The starting design is an 80-residue helical minibinder set against a tRNA-specific adenosine deaminase from Eubacteriales. All structures and effects on binding described here are computed predictions, not laboratory measurements.

Target sequence: MTDEEIMRRCIALAEKATENGDVPVGAVVVRRSSGEIVGEGYNRREADGCSLAHAELMAIKQASETLGGWHLTDCALYVTLEPCAMCAGAVINSRVDEVIWGASDPRFGACGSKIDLFSLGFNHTPAVRSGVLADECAALLKSFFRKLRERGKRRSRGGDVND

Starting binder: QRRKLSIDEIVDLILDDDEYDVDEIAEAIEESGYDEDDVDYIVYLALYDDDSPRVYRRAMRLYRRFAGDADFDYFVRNFR

Modelled complex:
Amino acid sequence: MTDEEIMRRCIALAEKATENGDVPVGAVVVRRSSGEIVGEGYNRREADGCSLAHAELMAIKQASETLGGWHLTDCALYVTLEPCAMCAGAVINSRVDEVIWGASDPRFGACGSKIDLFSLGFNHTPAVRSGVLADECAALLKSFFRKLRERGKRRSRGGDVND
Amino acid sequence: QRRKLSIDEIVDLILDDDEYDVDEIAEAIEESGYDEDDVDYIVYLALYDDDSPRVYRRAMRLYRRFAGDADFDYFVRNFR
């Protein structure tokens, strides 16, 4: 599978997050030597009531279960949005070899935007690549917020009764 | 007008204590060429960064400038 094909899988996972009112972020972990997806996740912060329920952590946890260990060398993490500090730390701790994201996160991205956690000299440094389907990943976020705004307009205009 | 602000810079204007009123921020948004879809994202980033009542009120007034009568509490229900 190409980077773009894998990122489209992340986008499809991200859309699942919106079913529970979660911001649409999706992630997969791929075993680099086989090309197999060994972990998948999407944002579940609202669905699970848990601040740890980021797409990346869910995918990393599943990959560890699939592979039978915490050490995720030979793995790449793909995610629709630049990882935050928590998820970048999880990459370091799990020894994920490569991180690839779509859209940058100017306020909370910890892989080059707000801070570059991977440049600070911890005991593991993944390879990084960014911008895979960046416009589509950014549009995913914008579409989610636009739909919330449009629903809010309908509630204000058509909400004369019990709705 | 010659200097367009990034989304990150606009968010900082919202977060700054009493330096910029909502009208000035809205003007900066318009001069930078952003639309209401961008304002949705700007408001999200600001409230995710700082959920204080002060920032909430500034974000709400800014949102209403671009989204009109849209239900702000509904829009932000998953950010707080």

The binder's third helix runs through the middle of the interface. Its acidic E36, D37, D38 and D40 face a basic target helix bearing K142, R146, R149 and K153. Binder Y41, Y44, F75 and F79 gather around F145 of that same target helix, while binder D8, D12 and D49 form salt bridges with R107 in a target loop.

## Mutant 1: Y44R

Introducing Y44R into the binder decreases its predicted affinity. On helix 3, Y44 rests against target V23 and F145, whereas arginine keeps only F145. Binder Y41 and F79 also lose touch with F145, although R80 finds new contacts. This nonpolar patch probably suits a ring better than a charge, and Y44 stays.

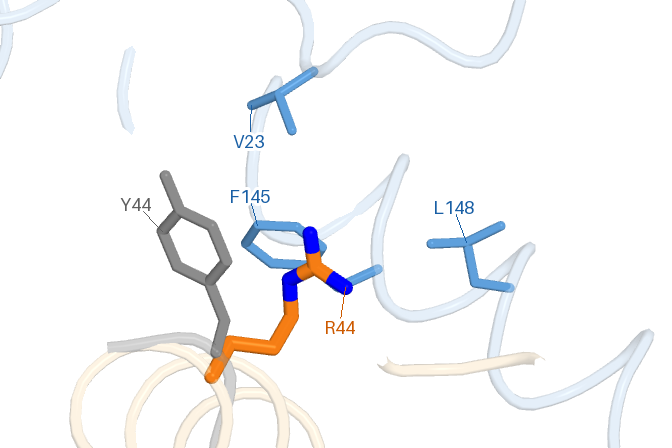
Y44R beside target V23, F145 and L148, with the old side chain gray, the new one orange and target residues blue. These views use one predicted model apiece and draw its polar contacts as dashes; the text counts only contacts that most of the models share.

## Mutant 2: D38E/L45F/D49Q

The computed outcome of D38E/L45F/D49Q is a less stable complex. F45 touches target R107 and F108 as leucine does, but E38 loses the salt bridge to target K142, and Q49 leaves F108 and holds R107 only by a hydrogen bond. Weaker charge pairing may be the cost. The starting design stands.

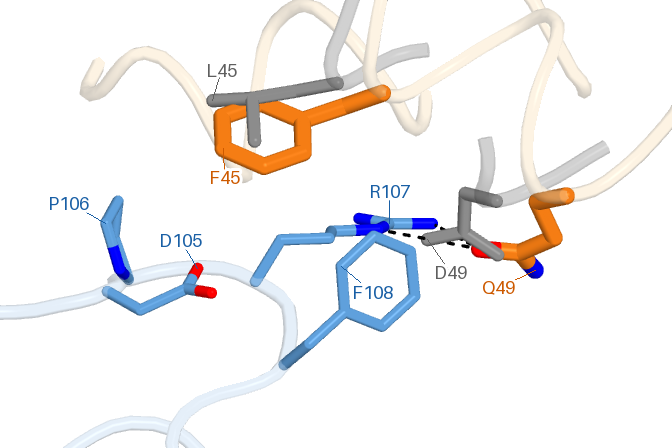
L45F and D49Q near target D105, P106, R107 and F108.

## Mutant 3: Y48R/D49E

The Y48R/D49E variant is predicted to bind more tightly than the starting design. Binder position 48 trades contact with target R45 for a salt bridge to target D105, still leaning on F108. E49 keeps aspartate's partners, target R107 and F108. The new charge pair is a plausible explanation, though neither mutation is tested alone. Both are carried forward.

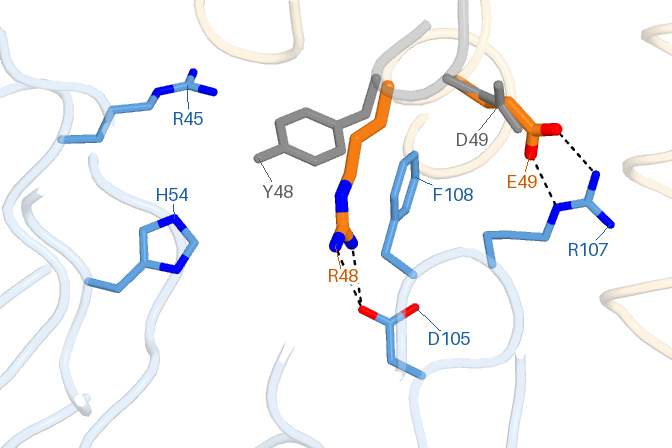
Y48R and D49E among target R45, H54, D105, R107 and F108.

## Mutant 4: L45Y

Adding L45Y to the best design so far increases its modelled affinity. Leucine here reaches only target R107. Tyrosine spreads across P106, R107 and F108 and hydrogen-bonds to D105, suggesting that a larger, polar-tipped side chain fits this loop better. Elsewhere, binder Y41 gains hydrogen bonds to the target backbone at A138 and K142, while binder D38 loses its salt bridge. L45Y is kept.

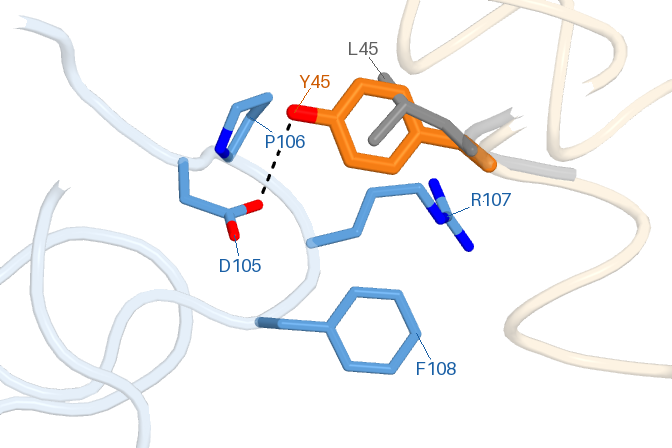
L45Y against target D105, P106, R107 and F108.

## Mutant 5: E36D/D37S/F79Y

E36D/D37S/F79Y is predicted to destabilize the complex greatly. In the best design so far, E36 pairs with target R149, and D37 with target K142, R146 and R149. The shorter D36 and neutral S37 only graze that basic helix. Binder Y79 likewise just brushes the target, where F79 sits against F145 and L148. Charge pairing and packing both appear to suffer, and the mutations are dropped.

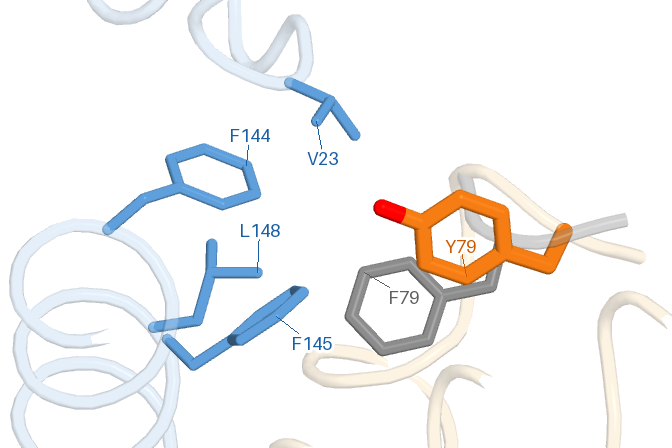
F79Y near target V23, F144, F145 and L148.

## Mutant 6: D40A/F75L

The D40A/F75L mutant is expected to bind far less tightly than the best design so far. Binder D40 lies against target F145 and pairs with R149, while F75, on helix 5, covers target F145, L148 and R149. The mutant cannot be placed reliably on the target, so its contacts are unknown. Losing the acid, the ring or both may undermine this central patch. Neither mutation is kept.

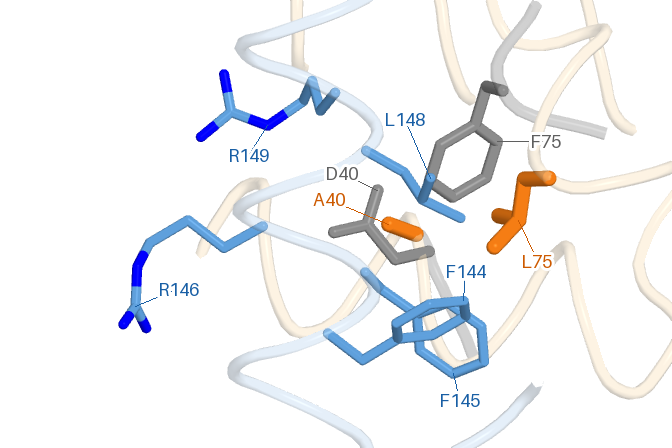
D40A and F75L by target F145, R146, L148 and R149.

## Mutant 7: A70V/F79Y

Introducing A70V/F79Y lowers the predicted affinity. Both positions lie in binder loops. V70 adds target G152 to alanine's contact with K153, and Y79 keeps target F145 but exchanges L148 for V23 and F144. Binder Y45 also loses target P106, and binder D71 its hydrogen bond to target S156. These mixed changes give no clear explanation, and the mutant is set aside.

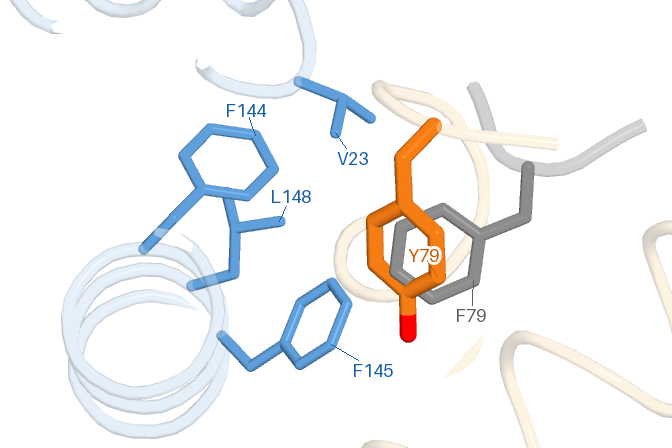
F79Y with target V23, F144, F145 and L148.

## Mutant 8: D8S/E30R/Y41L

The modelled effect of D8S/E30R/Y41L is to stabilize the complex. On helix 1, S8 replaces the salt bridge to target R107 with a hydrogen bond and keeps the backbone one. Position 30, on helix 2, has no lasting target contact before or after. L41 still rests on target K142 and F145 but gives up L141 and tyrosine's hydrogen bonds.

Binder D38 regains its salt bridge to target K142 and E49 gains contact with target F108, while Y45 loses target D105 and F108. The smaller leucine may let helix 3 settle differently, but no single mutation can be credited. All three are carried forward.

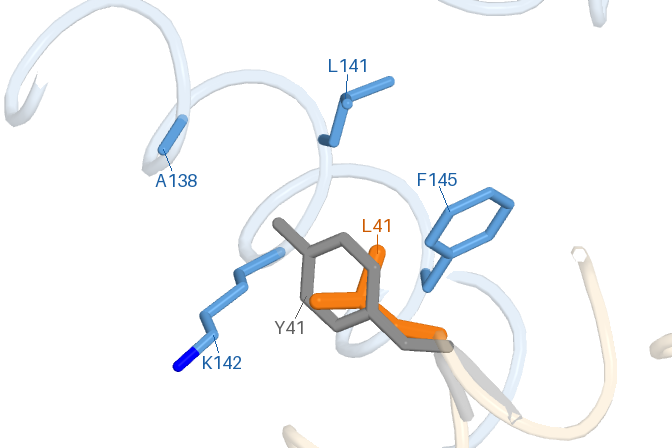
Y41L beside target A138, L141, K142 and F145.

## Mutant 9: S8D/Y45F/E49Q

With S8D/Y45F/E49Q, the binder is predicted to hold the target less tightly than the best design so far. D8 recovers its salt bridge to target R107, and F45 matches tyrosine's contacts with P106 and R107. Q49 again reduces a salt bridge with R107 to a hydrogen bond and leaves target F108. Both mutants carrying Q49 fare worse, hinting that an acid is preferred, though neither isolates it. Nothing is kept.

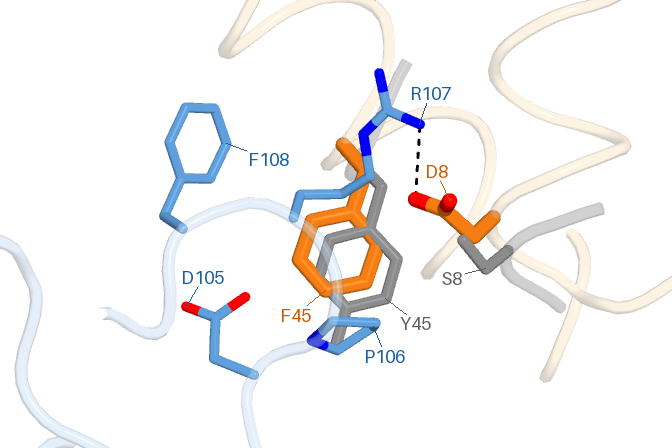
S8D and Y45F near target D105, P106, R107 and F108.

## Mutant 10: D12R/R48Q/F75M

Introducing D12R/R48Q/F75M sharply decreases the computed affinity. R12 puts a positive charge beside target R107 where there was a salt bridge, and binder S8 loses its backbone hydrogen bond there. Q48 keeps target F108 but no longer pairs with D105. Since M75 retains phenylalanine's partners, the charge changes are the likelier causes. The mutant is discarded.

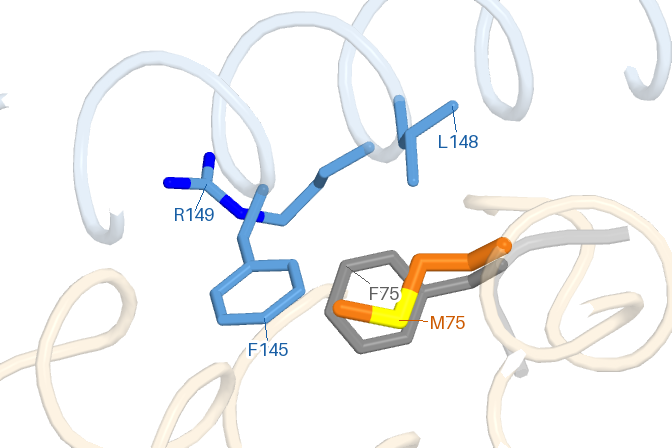
F75M against target F145, L148 and R149.

## Mutant 11: V11R

V11R strongly destabilizes the predicted complex. Valine on helix 1 offers target R107 an uncharged surface. Arginine still touches R107 but brings a like charge close, and the binder loses both the hydrogen bonds from S8 and the salt bridge from D12. Repulsion probably disrupts the whole arrangement around R107, so V11 stays.

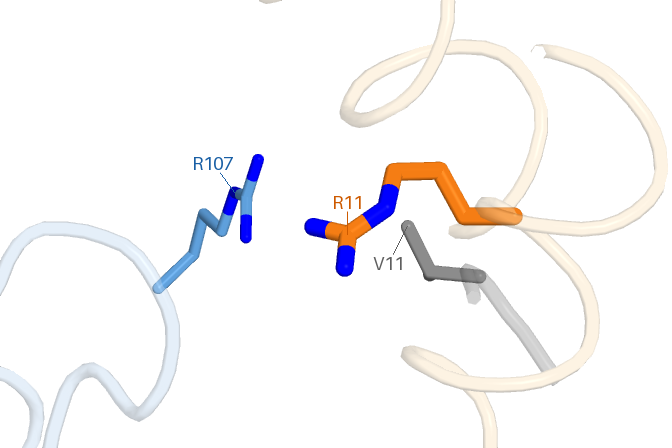
V11R next to target R107.

## Mutant 12: D12S/D40P/R80Q

The D12S/D40P/R80Q variant is predicted to bind much less tightly than the best design so far. It removes the acids that pair with target R107 and R149, whereas binder R80 only skims target R45. No dependable bound arrangement emerges to show new contacts. Lost salt bridges could be responsible, as could proline's tendency to break a helix. These mutations are dropped.

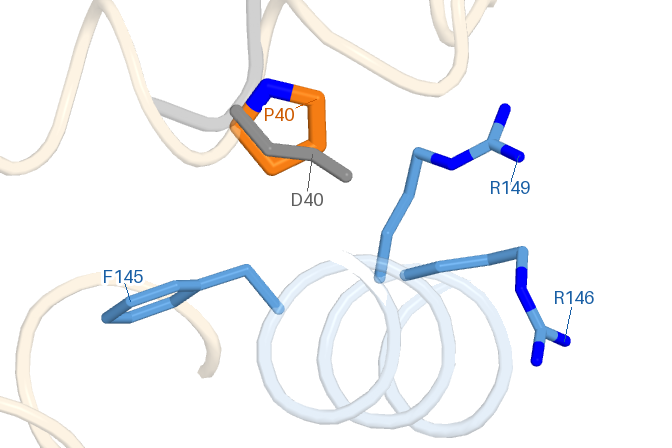
D40P near target F145, R146 and R149.

## Mutant 13: R48L/Y63D

Putting R48L/Y63D into the binder greatly reduces its expected affinity. Leucine cannot reproduce R48's salt bridge to target D105, and aspartate removes the helix 4 ring that lies against target R149. An acid near R149 might look attractive, but this mutant's position on the target is too uncertain to say whether they pair. R48 and Y63 remain.

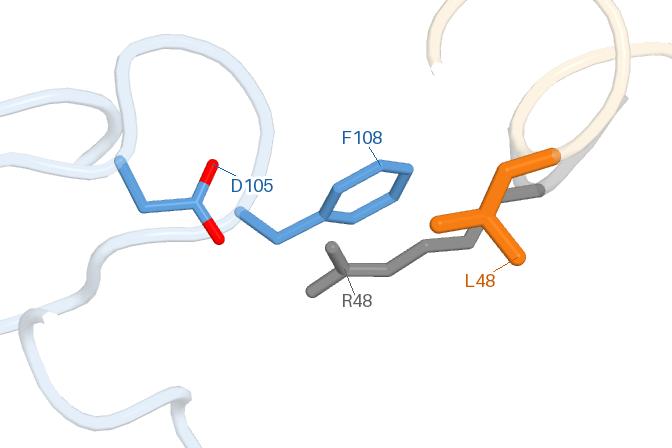
R48L beside target D105 and F108.

## Mutant 14: D40N

The predicted outcome of D40N is a less stable complex. Asparagine still touches target F145, but offers R149 a hydrogen bond in place of aspartate's salt bridge and packing. Because the side chains are nearly the same size, this single mutation suggests that the negative charge itself matters. D40 is retained.

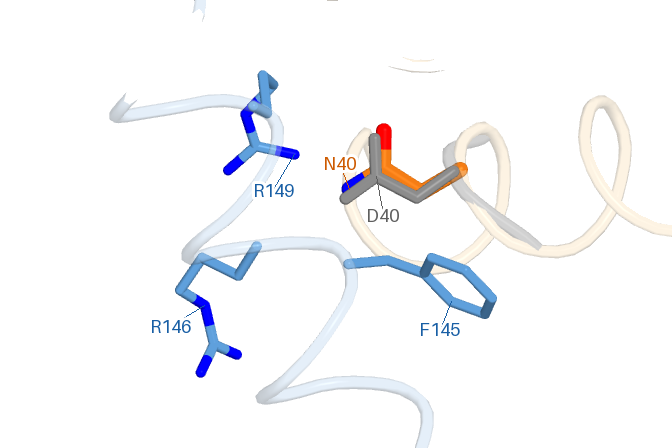
D40N with target F145, R146 and R149.

## Mutant 15: A70Q/N78R

The A70Q/N78R mutant is modelled as binding less tightly than the best design so far. Q70 still touches target K153, and R78 preserves asparagine's contacts with target G21, R45 and E46. Binder D69 loses a backbone hydrogen bond to target S156, but otherwise the contacts do little to explain the result. Neither mutation is adopted.

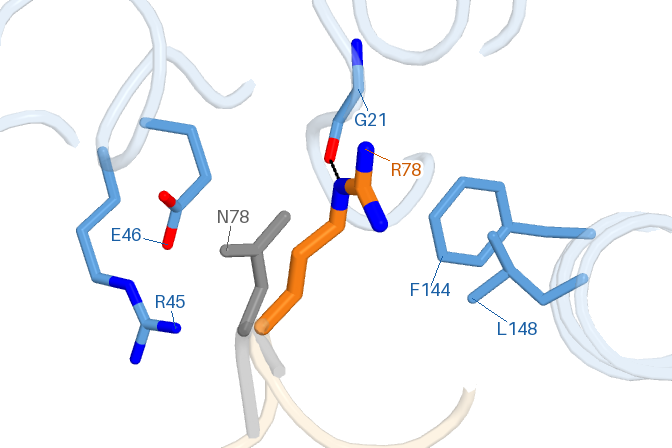
N78R among target G21, R45, E46, F144 and L148.

## The final design and what the target wants

The best design overall is mutant 8, which carries D8S/E30R/Y41L/L45Y/Y48R/D49E. It is predicted to bind far better than the start, with a confidently modelled interface.

Final binder: QRRKLSISEIVDLILDDDEYDVDEIAEAIRESGYDEDDVDLIVYYALREDDSPRVYRRAMRLYRRFAGDADFDYFVRNFR

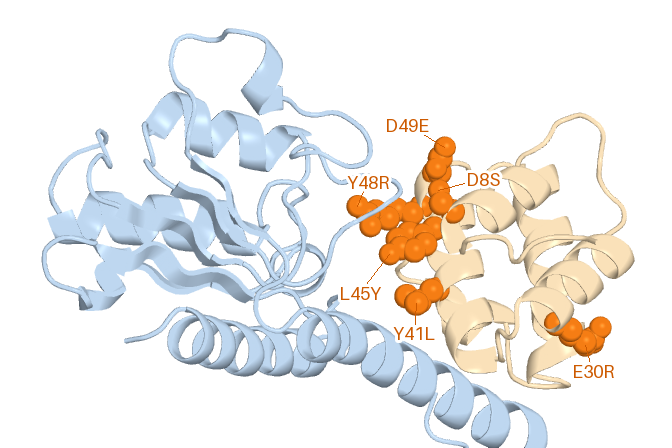
The final complex, with the target pale blue, the binder pale orange and side chains that differ from the start as orange spheres.

Along the target's basic helix, the predictions favor acids at binder positions 36, 37, 38 and 40, with the clearest evidence for D40 facing target R149. Around target F145, they favor nonpolar cover from binder L41, Y44, F75 and F79. Tyrosine does better than arginine at 44, while position 41 need not be aromatic.

At the target loop from D105 to F108, the predictions favor tyrosine over leucine at binder position 45, an arginine at 48 to meet D105, and acids at 12 and 49 to meet R107, supported by uncharged S8 and V11. They argue against placing a positive charge beside target R107, neutralizing the binder acids that face target R149, or putting a charge into the nonpolar patch at target V23 and F145.